# Reading a nanobody interface with a protein-tyrosine-phosphatase

The starting design is a nanobody modelled against loops and a helical patch of a Burkholderiaceae protein-tyrosine-phosphatase.

Target: MMKRILVVCTGNVCRSPAAQALLARALPGCTVESAGIAAIGGMAIDPVMNDLLTARGFDWATHRARRTDDGICRWADLIFVMETMHRHVIERTYPTARGRVYRLAERYQTDVPDPYRRSRHVYEYAMRLIEHGVADWSARIATFEQNRPRRPGAGADMPDHLQ

Starting nanobody: EVQLLESGGGEVQPGGSLRLSCAASGFTGETYGDSWYRQAPGKQREWVSTIMRDGNTYYAESVKGRFTISRDNAKNTLYLQMSSLRAEDTAVYYCAKHVIEWDSPIGGYILIDYWGQGTLVTVKP

Backbone model:
């Protein structure tokens, strides 16, 4: 069952908290957590990203950054990352995560760029990519859960190694 | 060997000020951030403030406007200027250095947080 989702970026203060919020809303049956491969534990969400989330109806002011570790990676059924580099770091550092790590904007064949300390336009662009990636993955996850194995040969909507 | 030594703690009246220092030595990796944390009796350690390698600063909401983090790179020293102190600021304050260490047999880097031993700040009732 795809019930536990981890979303990872570098610092866990911009992209992954935003993706966490959006995924949790899109998938109320899932538990969604976020972390960062270089996070400084306890840091609050980036103010610009929080403004964008507030405009979308979220209250993420209580978010506290956490660093990835073996435990949270093992806990997750699925791990979404922002960049190909994030996937390489996670799979190298936590080999048990191999096969469960996917780029959030993979349907669009792109990384979600790091908006940290860039202009508001970069934050808005990153948010749009996150929204599109969340919409795509949440639809795939919802379809997989509705089509549980009573149907031989089903699984065309999931990536190959999820099937 | 990495060493972090905090100093500057002590007793102060409400509304008073203190300046904490954290002297660092022995680093072999690249520092990407420096932080202050605190732990009040019976509570978990909580993040207070961070200064990043590029100089950007971040604060917990509970201390914003009252505390100022700064760094003197020439002295390898991190500071926390605390003002308008309140009873709830009573805690042991720890500095932390967030380091990337390259040179891994598995081909990559290791992220390590180094911690000082702490300095006690007591704000009298």
């Amino acid at each position: 069952m795809m019930k536990r989702i981890l979303v990872v970026c570098t610092g866990n203060v911009c992209r992954s908290p935003a993706a966490q919020a959006l995924l949790a809303r899109a998938l109320p049956g899932c538990t969604v957590e976020s972390a960062g491969i270089a996070a400084i534990g306890g840091m609050a969400i980036d103010p610009v990203m929080n403004d964008l989330l507030t405009a979308r109806g979220f209250d993420w002011a209580t978010h506290r950054a956490r660093r990835t570790d073996d435990g949270i990676c093992r806990w997750a059924d699925l791990i979404f990352v922002m960049e190909t580099m994030h996937r390489h770091v996670i799979e190298r550092t936590y080999p048990t995560a191999r096969g469960r790590v996917y780029r959030l904007a993979e349907r669009y064949q792109t990384d979600v760029p790091d908006p940290y300390r860039r202009s508001r336009h970069v934050y808005e662009y990153a948010m749009r990519l996150i929204e599109h990636g969340v919409a795509d993955w949440s639809a795939r996850i919802a379809t997989f859960e509705q089509n549980r194995p009573r149907r031989p040969g089903a699984g065309a909507d999931m990536p190959d190694h999820l099937q | 060997e990495v060493q972090l030594l905090e100093s500057g703690g002590g007793e102060v009246q409400p509304g008073g000020s203190l300046r904490l220092s954290c002297a660092a030595s022995g680093f072999t990796g690249e520092t990407y951030g420096d932080s202050w944390y605190r732990q009040a009796p019976g509570k978990q350690r909580e993040w207070v403030s961070t200064i990043m390698r590029d100089g950007n600063t971040y604060y917990a909401e509970s201390v914003k406007g009252r505390f100022t983090i700064s760094r003197d790179n020439a002295k390898n020293t991190l500071y926390l200027q605390m003002s308008s102190l309140r009873a709830e600021d009573t805690a042991v304050y720890y500095c932390a250095k967030h380091v990337i260490e390259w040179d891994s047999p598995i081909g990559g880097y290791i992220l390590i947080d180094y911690w000082g031993q702490g300095t006690l700040v007591t704000v009298k009732p």

All structures and effects here are computed predictions about the interface, not measurements. Numbering is sequential along each chain rather than by an antibody scheme.

The binder's Y32, M52 and H98 gather around target I40, while W47, T50 and Y58 meet target M43. Binder Y32 and L111 cover target A38, and Y109 rests on target V89. Salt bridges join binder D54 to target R117 and binder D113 to target R67.

Every swap is in the binder. Each design is compared with the baseline, the best design so far.

## Y58A, H98F, Y109L

Problem: How do these aromatic replacements in CDR2 and CDR3 fare?

Solution: They are predicted to be strongly deleterious, with no reliable placement. Alanine cannot reproduce Y58's packing against target M43 and Y116 or its hydrogen bond to the latter, though any of the swaps could contribute.

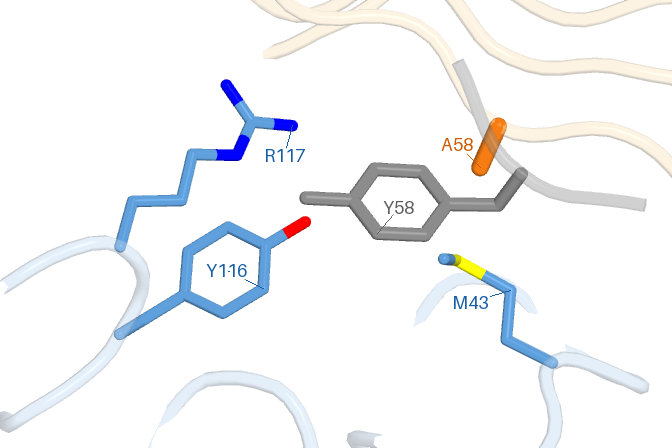
Y58A, with the old side chain gray, the new one orange, and target M43, Y116 and R117 blue. These views use one predicted model apiece and draw its polar contacts as dashes; a bond that most other predictions lack is treated as absent in the text.

## Y58A, H98S, Y109L

Problem: What if small, polar serine takes position 98 in that combination?

Solution: The predicted loss is again large, and the pose uncertain. Serine offers target I40 less surface than histidine, but the shared Y58A and Y109L could explain both results.

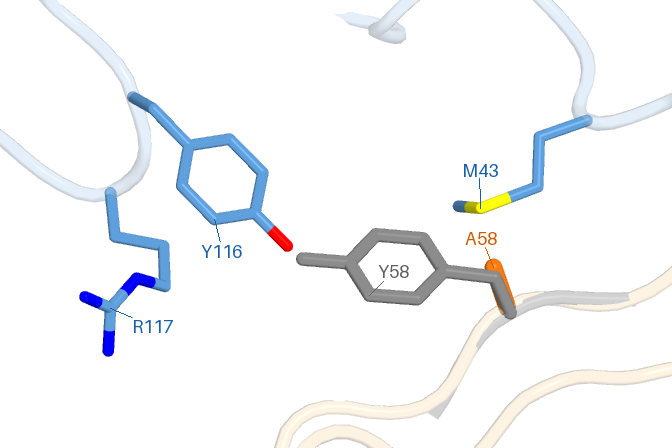
Y58A laid onto the baseline pose, beside target M43, Y116 and R117.

## Y32F, H98I, L111H

Problem: What follows when CDR1 loses a hydroxyl and two CDR3 positions change polarity?

Solution: The modelled interface deteriorates sharply, leaving no dependable pose. Phenylalanine lacks the hydroxyl suited to Y32's hydrogen bonds with target R67 and the A38 backbone. The other swaps may disturb packing on target I40 and A38.

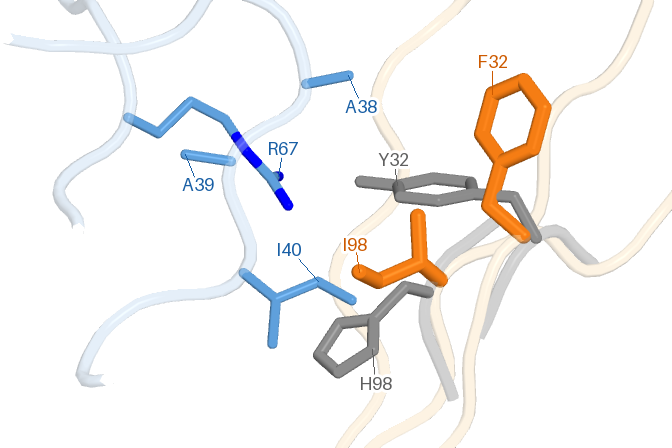
Y32F and H98I overlaid on the baseline pose, near target A38, I40 and R67.

## T50W, H98Y

Problem: What do larger aromatics do at these CDR2 and CDR3 sites?

Solution: They are expected to hurt badly. The original residues lie against target M43 and I40, so crowding is plausible, although no trustworthy pose emerges to confirm it.

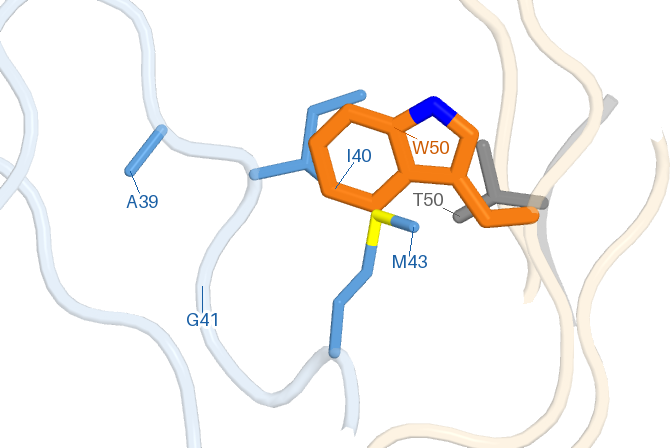
T50W placed on the baseline pose, near target I40, G41 and M43.

## N56Y, P105R, G108Y

Problem: How do two tyrosines and an arginine affect CDR2 and CDR3?

Solution: The predicted effect is positive, and this design becomes the baseline. Y56 lies against target R117, which asparagine only grazed. Y108 reaches target V89 and R92, where glycine made no lasting contact. Tyrosine rings suit both valine and the flat face of arginine, so added packing probably helps. Position 105 has no consistent partner before or after, and no swap is tested alone.

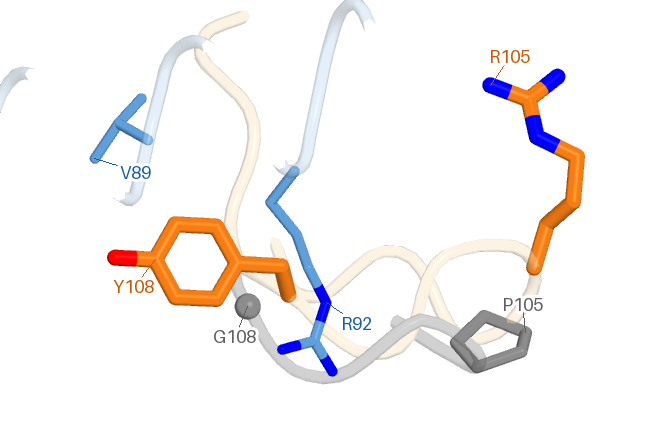
G108Y and P105R with target V89 and R92.

## S35M, Y108M, I112E

Problem: What comes of methionines in CDR1 and CDR3, plus a CDR3 glutamate?

Solution: A large predicted loss follows, without a settled pose. The ring against target V89 and R92 is gone. S35 and I112 only brushed target I40 and R67, respectively, so their part is unclear.

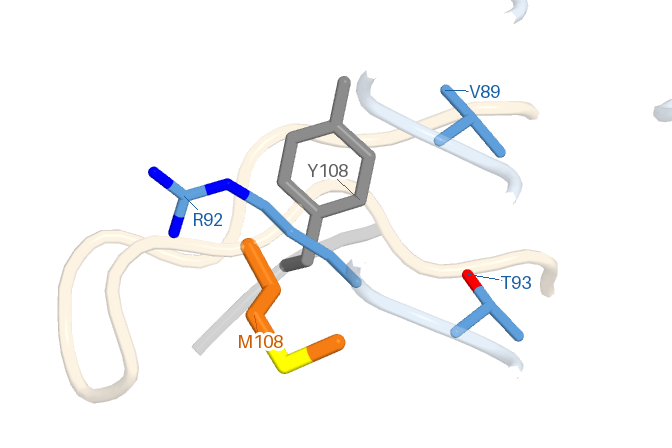
Y108M beside target V89, R92 and T93.

## H98M, L111H

Problem: What happens when CDR3 loses one histidine and acquires another?

Solution: The predicted effect is strongly negative, and placement becomes unreliable. H98 sat against target I40, and L111 against target A38 and R67. Flexible methionine and polar histidine may fit those surfaces poorly.

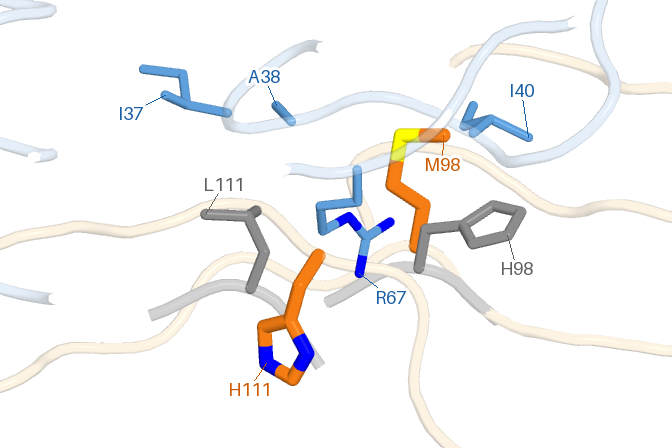
L111H and H98M on the baseline pose, with target A38, I40 and R67.

## Y32M, D113V

Problem: How do nonpolar side chains fare at these CDR1 and CDR3 positions?

Solution: The modelled interface deteriorates greatly, and the nanobody sits differently. Y32 touched target A38, I40 and R67, whereas M32 meets target M85 and V89. V113 loses the salt bridge to target R67, suggesting that polar links to this arginine help orient the binder.

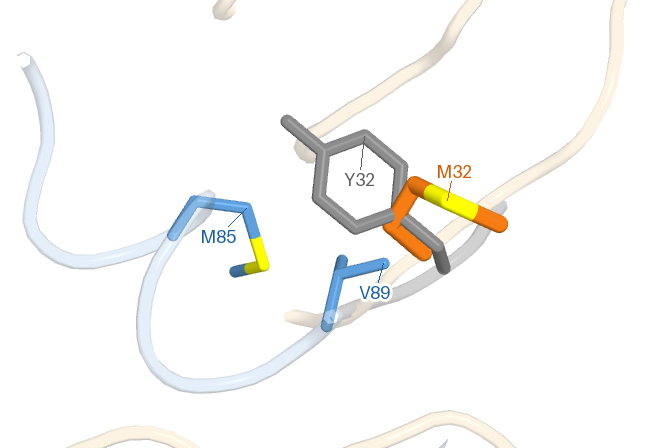
Y32M near target M85 and V89, with the old binder laid onto the new pose.

## M52F, Y58A, I106L

Problem: What if CDR2 adds one ring and drops another, while CDR3 takes a leucine?

Solution: This is expected to hurt severely, and no convincing pose remains. Removing Y58's contacts with target M43 and Y116 is again a suspect. Phenylalanine may also fit target I40 less well than M52, while I106 only skimmed target R92.

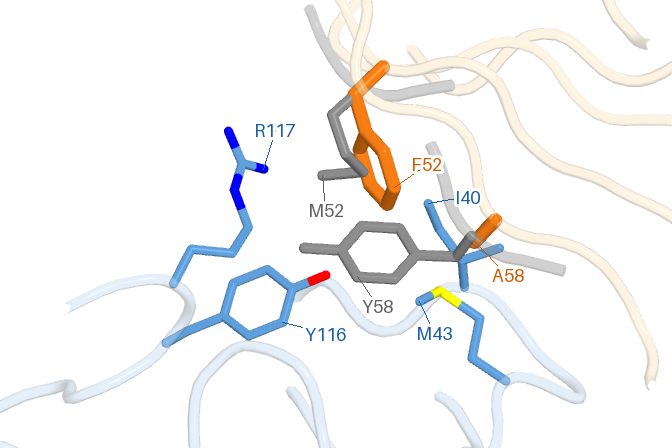
M52F and Y58A with target I40, M43, Y116 and R117.

## T50I, L111F

Problem: What does extra hydrophobic bulk do in CDR2 and CDR3?

Solution: The pair brings a large predicted loss and an unresolved pose. T50 lightly touched target I40 and M43, while L111 leaned on target A38 and R67. Those contacts do not reveal which swap is responsible.

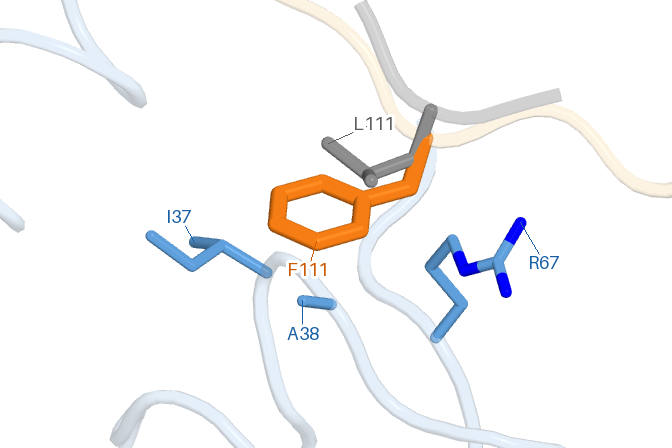
L111F superimposed on the baseline pose, near target I37, A38 and R67.

## Y32P, L111D, D113E

Problem: How does a CDR1 proline combine with acidic swaps in CDR3?

Solution: The combination is predicted to be highly deleterious, with no credible placement. All three original residues contacted target R67. Acids might seem to suit arginine, but aspartate sacrifices leucine's nonpolar surface, glutamate lengthens the salt-bridging side chain, and proline removes the ring on target A38 and I40.

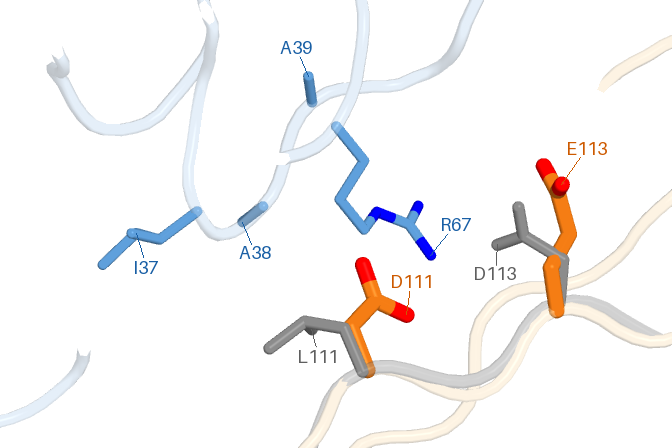
L111D and D113E mapped onto the baseline pose, near target I37, A38 and R67.

## Y58M, H98L

Problem: What results when nonpolar chains replace rings in CDR2 and CDR3?

Solution: The predicted loss is large, and the orientation uncertain. Methionine cannot copy Y58's hydrogen bond to target Y116, and leucine presents a different shape to target I40. Hydrophobicity alone seems insufficient for this pair.

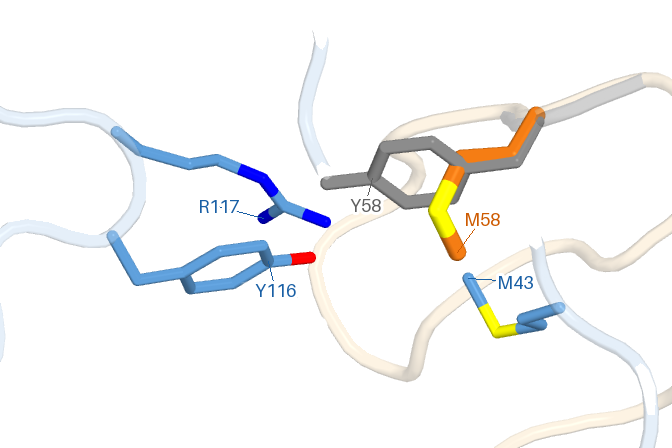
Y58M on the baseline pose, beside target M43, Y116 and R117.

## T50A, D54G

Problem: What is the effect of trimming two CDR2 side chains?

Solution: The modelled interface improves, and both swaps enter the baseline. Position 50 gives up its faint touch on target I40 and M43, and position 54 its salt bridge to target R117. Elsewhere, target R67 trades a hydrogen bond with binder Y32 for one with the binder's L111 backbone. These contacts do not readily explain the gain, though glycine may let CDR2 relax.

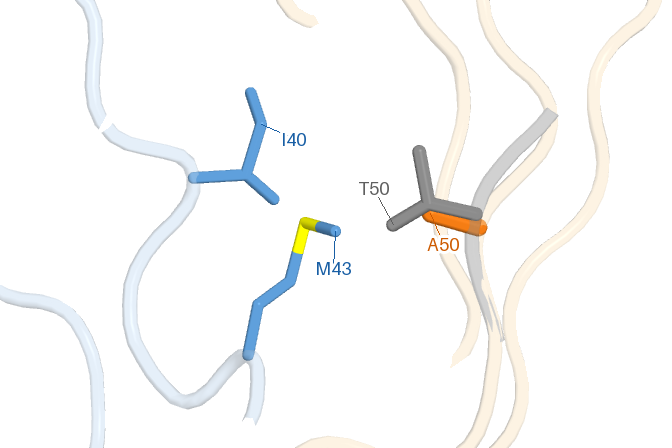
T50A with target I40 and M43.

## Y56E, H98E

Problem: How do glutamates fare at these CDR2 and CDR3 sites?

Solution: They are expected to hurt greatly, leaving the pose undetermined. E56 could in principle pair with target R117, but loses the ring that lay against it. E98 would put a charge beside nonpolar target I40, which is probably costly.

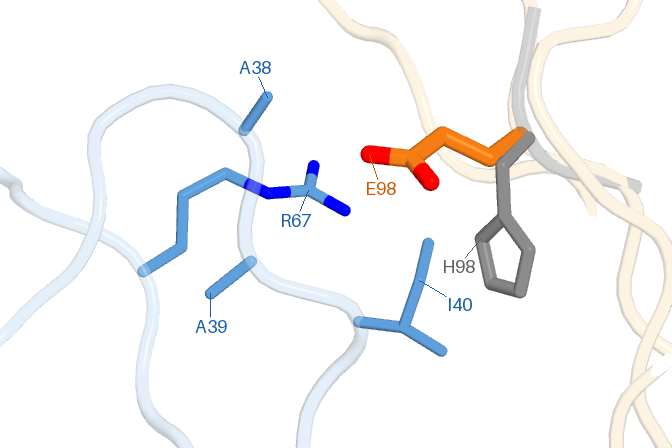
H98E laid onto the baseline pose, near target A38, I40 and R67.

## A50T, L111F

Problem: What if threonine returns to CDR2 alongside phenylalanine in CDR3?

Solution: The pair is predicted to be beneficial and is carried forward. F111 packs against target I37 and A38, keeping its backbone hydrogen bond to target R67. T50 again grazes target I40 and M43, and binder Y32 regains hydrogen bonds to target R67 and the A38 backbone.

The ring appears to suit this nonpolar patch. That points to T50I in the earlier loss with L111F, although that design also still had D54.

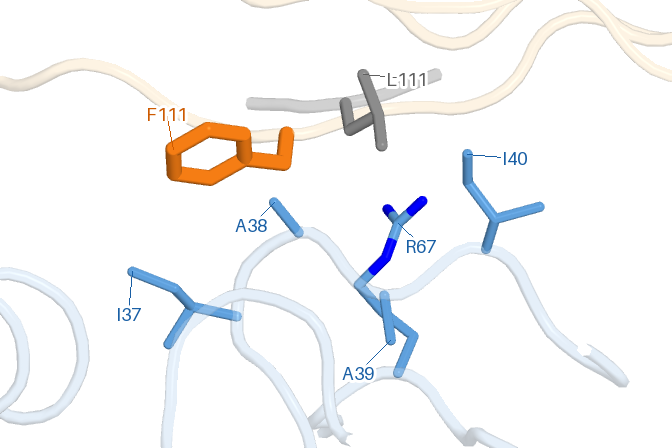
L111F among target I37, A38, I40 and R67.

## The design carrying D54G, N56Y, P105R, G108Y and L111F

This last baseline is the best overall, a large predicted gain over the start.

Final nanobody: EVQLLESGGGEVQPGGSLRLSCAASGFTGETYGDSWYRQAPGKQREWVSTIMRGGYTYYAESVKGRFTISRDNAKNTLYLQMSSLRAEDTAVYYCAKHVIEWDSRIGYYIFIDYWGQGTLVTVKP

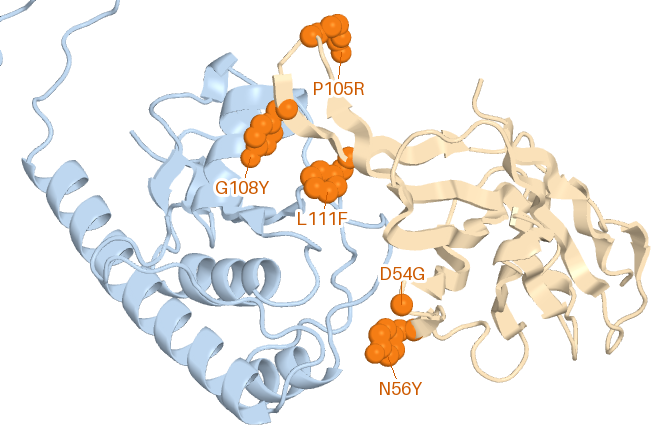
The final complex, with the target pale blue, the binder pale orange, and side chains that differ from the start as orange spheres.

## What this target wants from a binder

The predictions favor close packing around the target loop from I37 to M43, supplied by binder Y32, M52, Y58, H98 and F111 with framework Y37 and W47. They also favor polar links to target R67 from the binder's tyrosine at 32, aspartate at 113 and backbone at 111, plus a hydrogen bond from Y58 to target Y116.

Tyrosines at binder 56 and 108 extend the modelled interface to target R117 and to helical target H88, V89 and R92. The backbone of binder I106 and G107 also hydrogen-bonds to target R92.

The predictions favor keeping binder position 50 small, and do not require an acid at 54. They disfavor replacing binder Y32, Y58, H98 or D113, removing the rings at 56 or 108, and making 111 polar. Because the swaps came in groups, each of these single-position preferences remains an inference.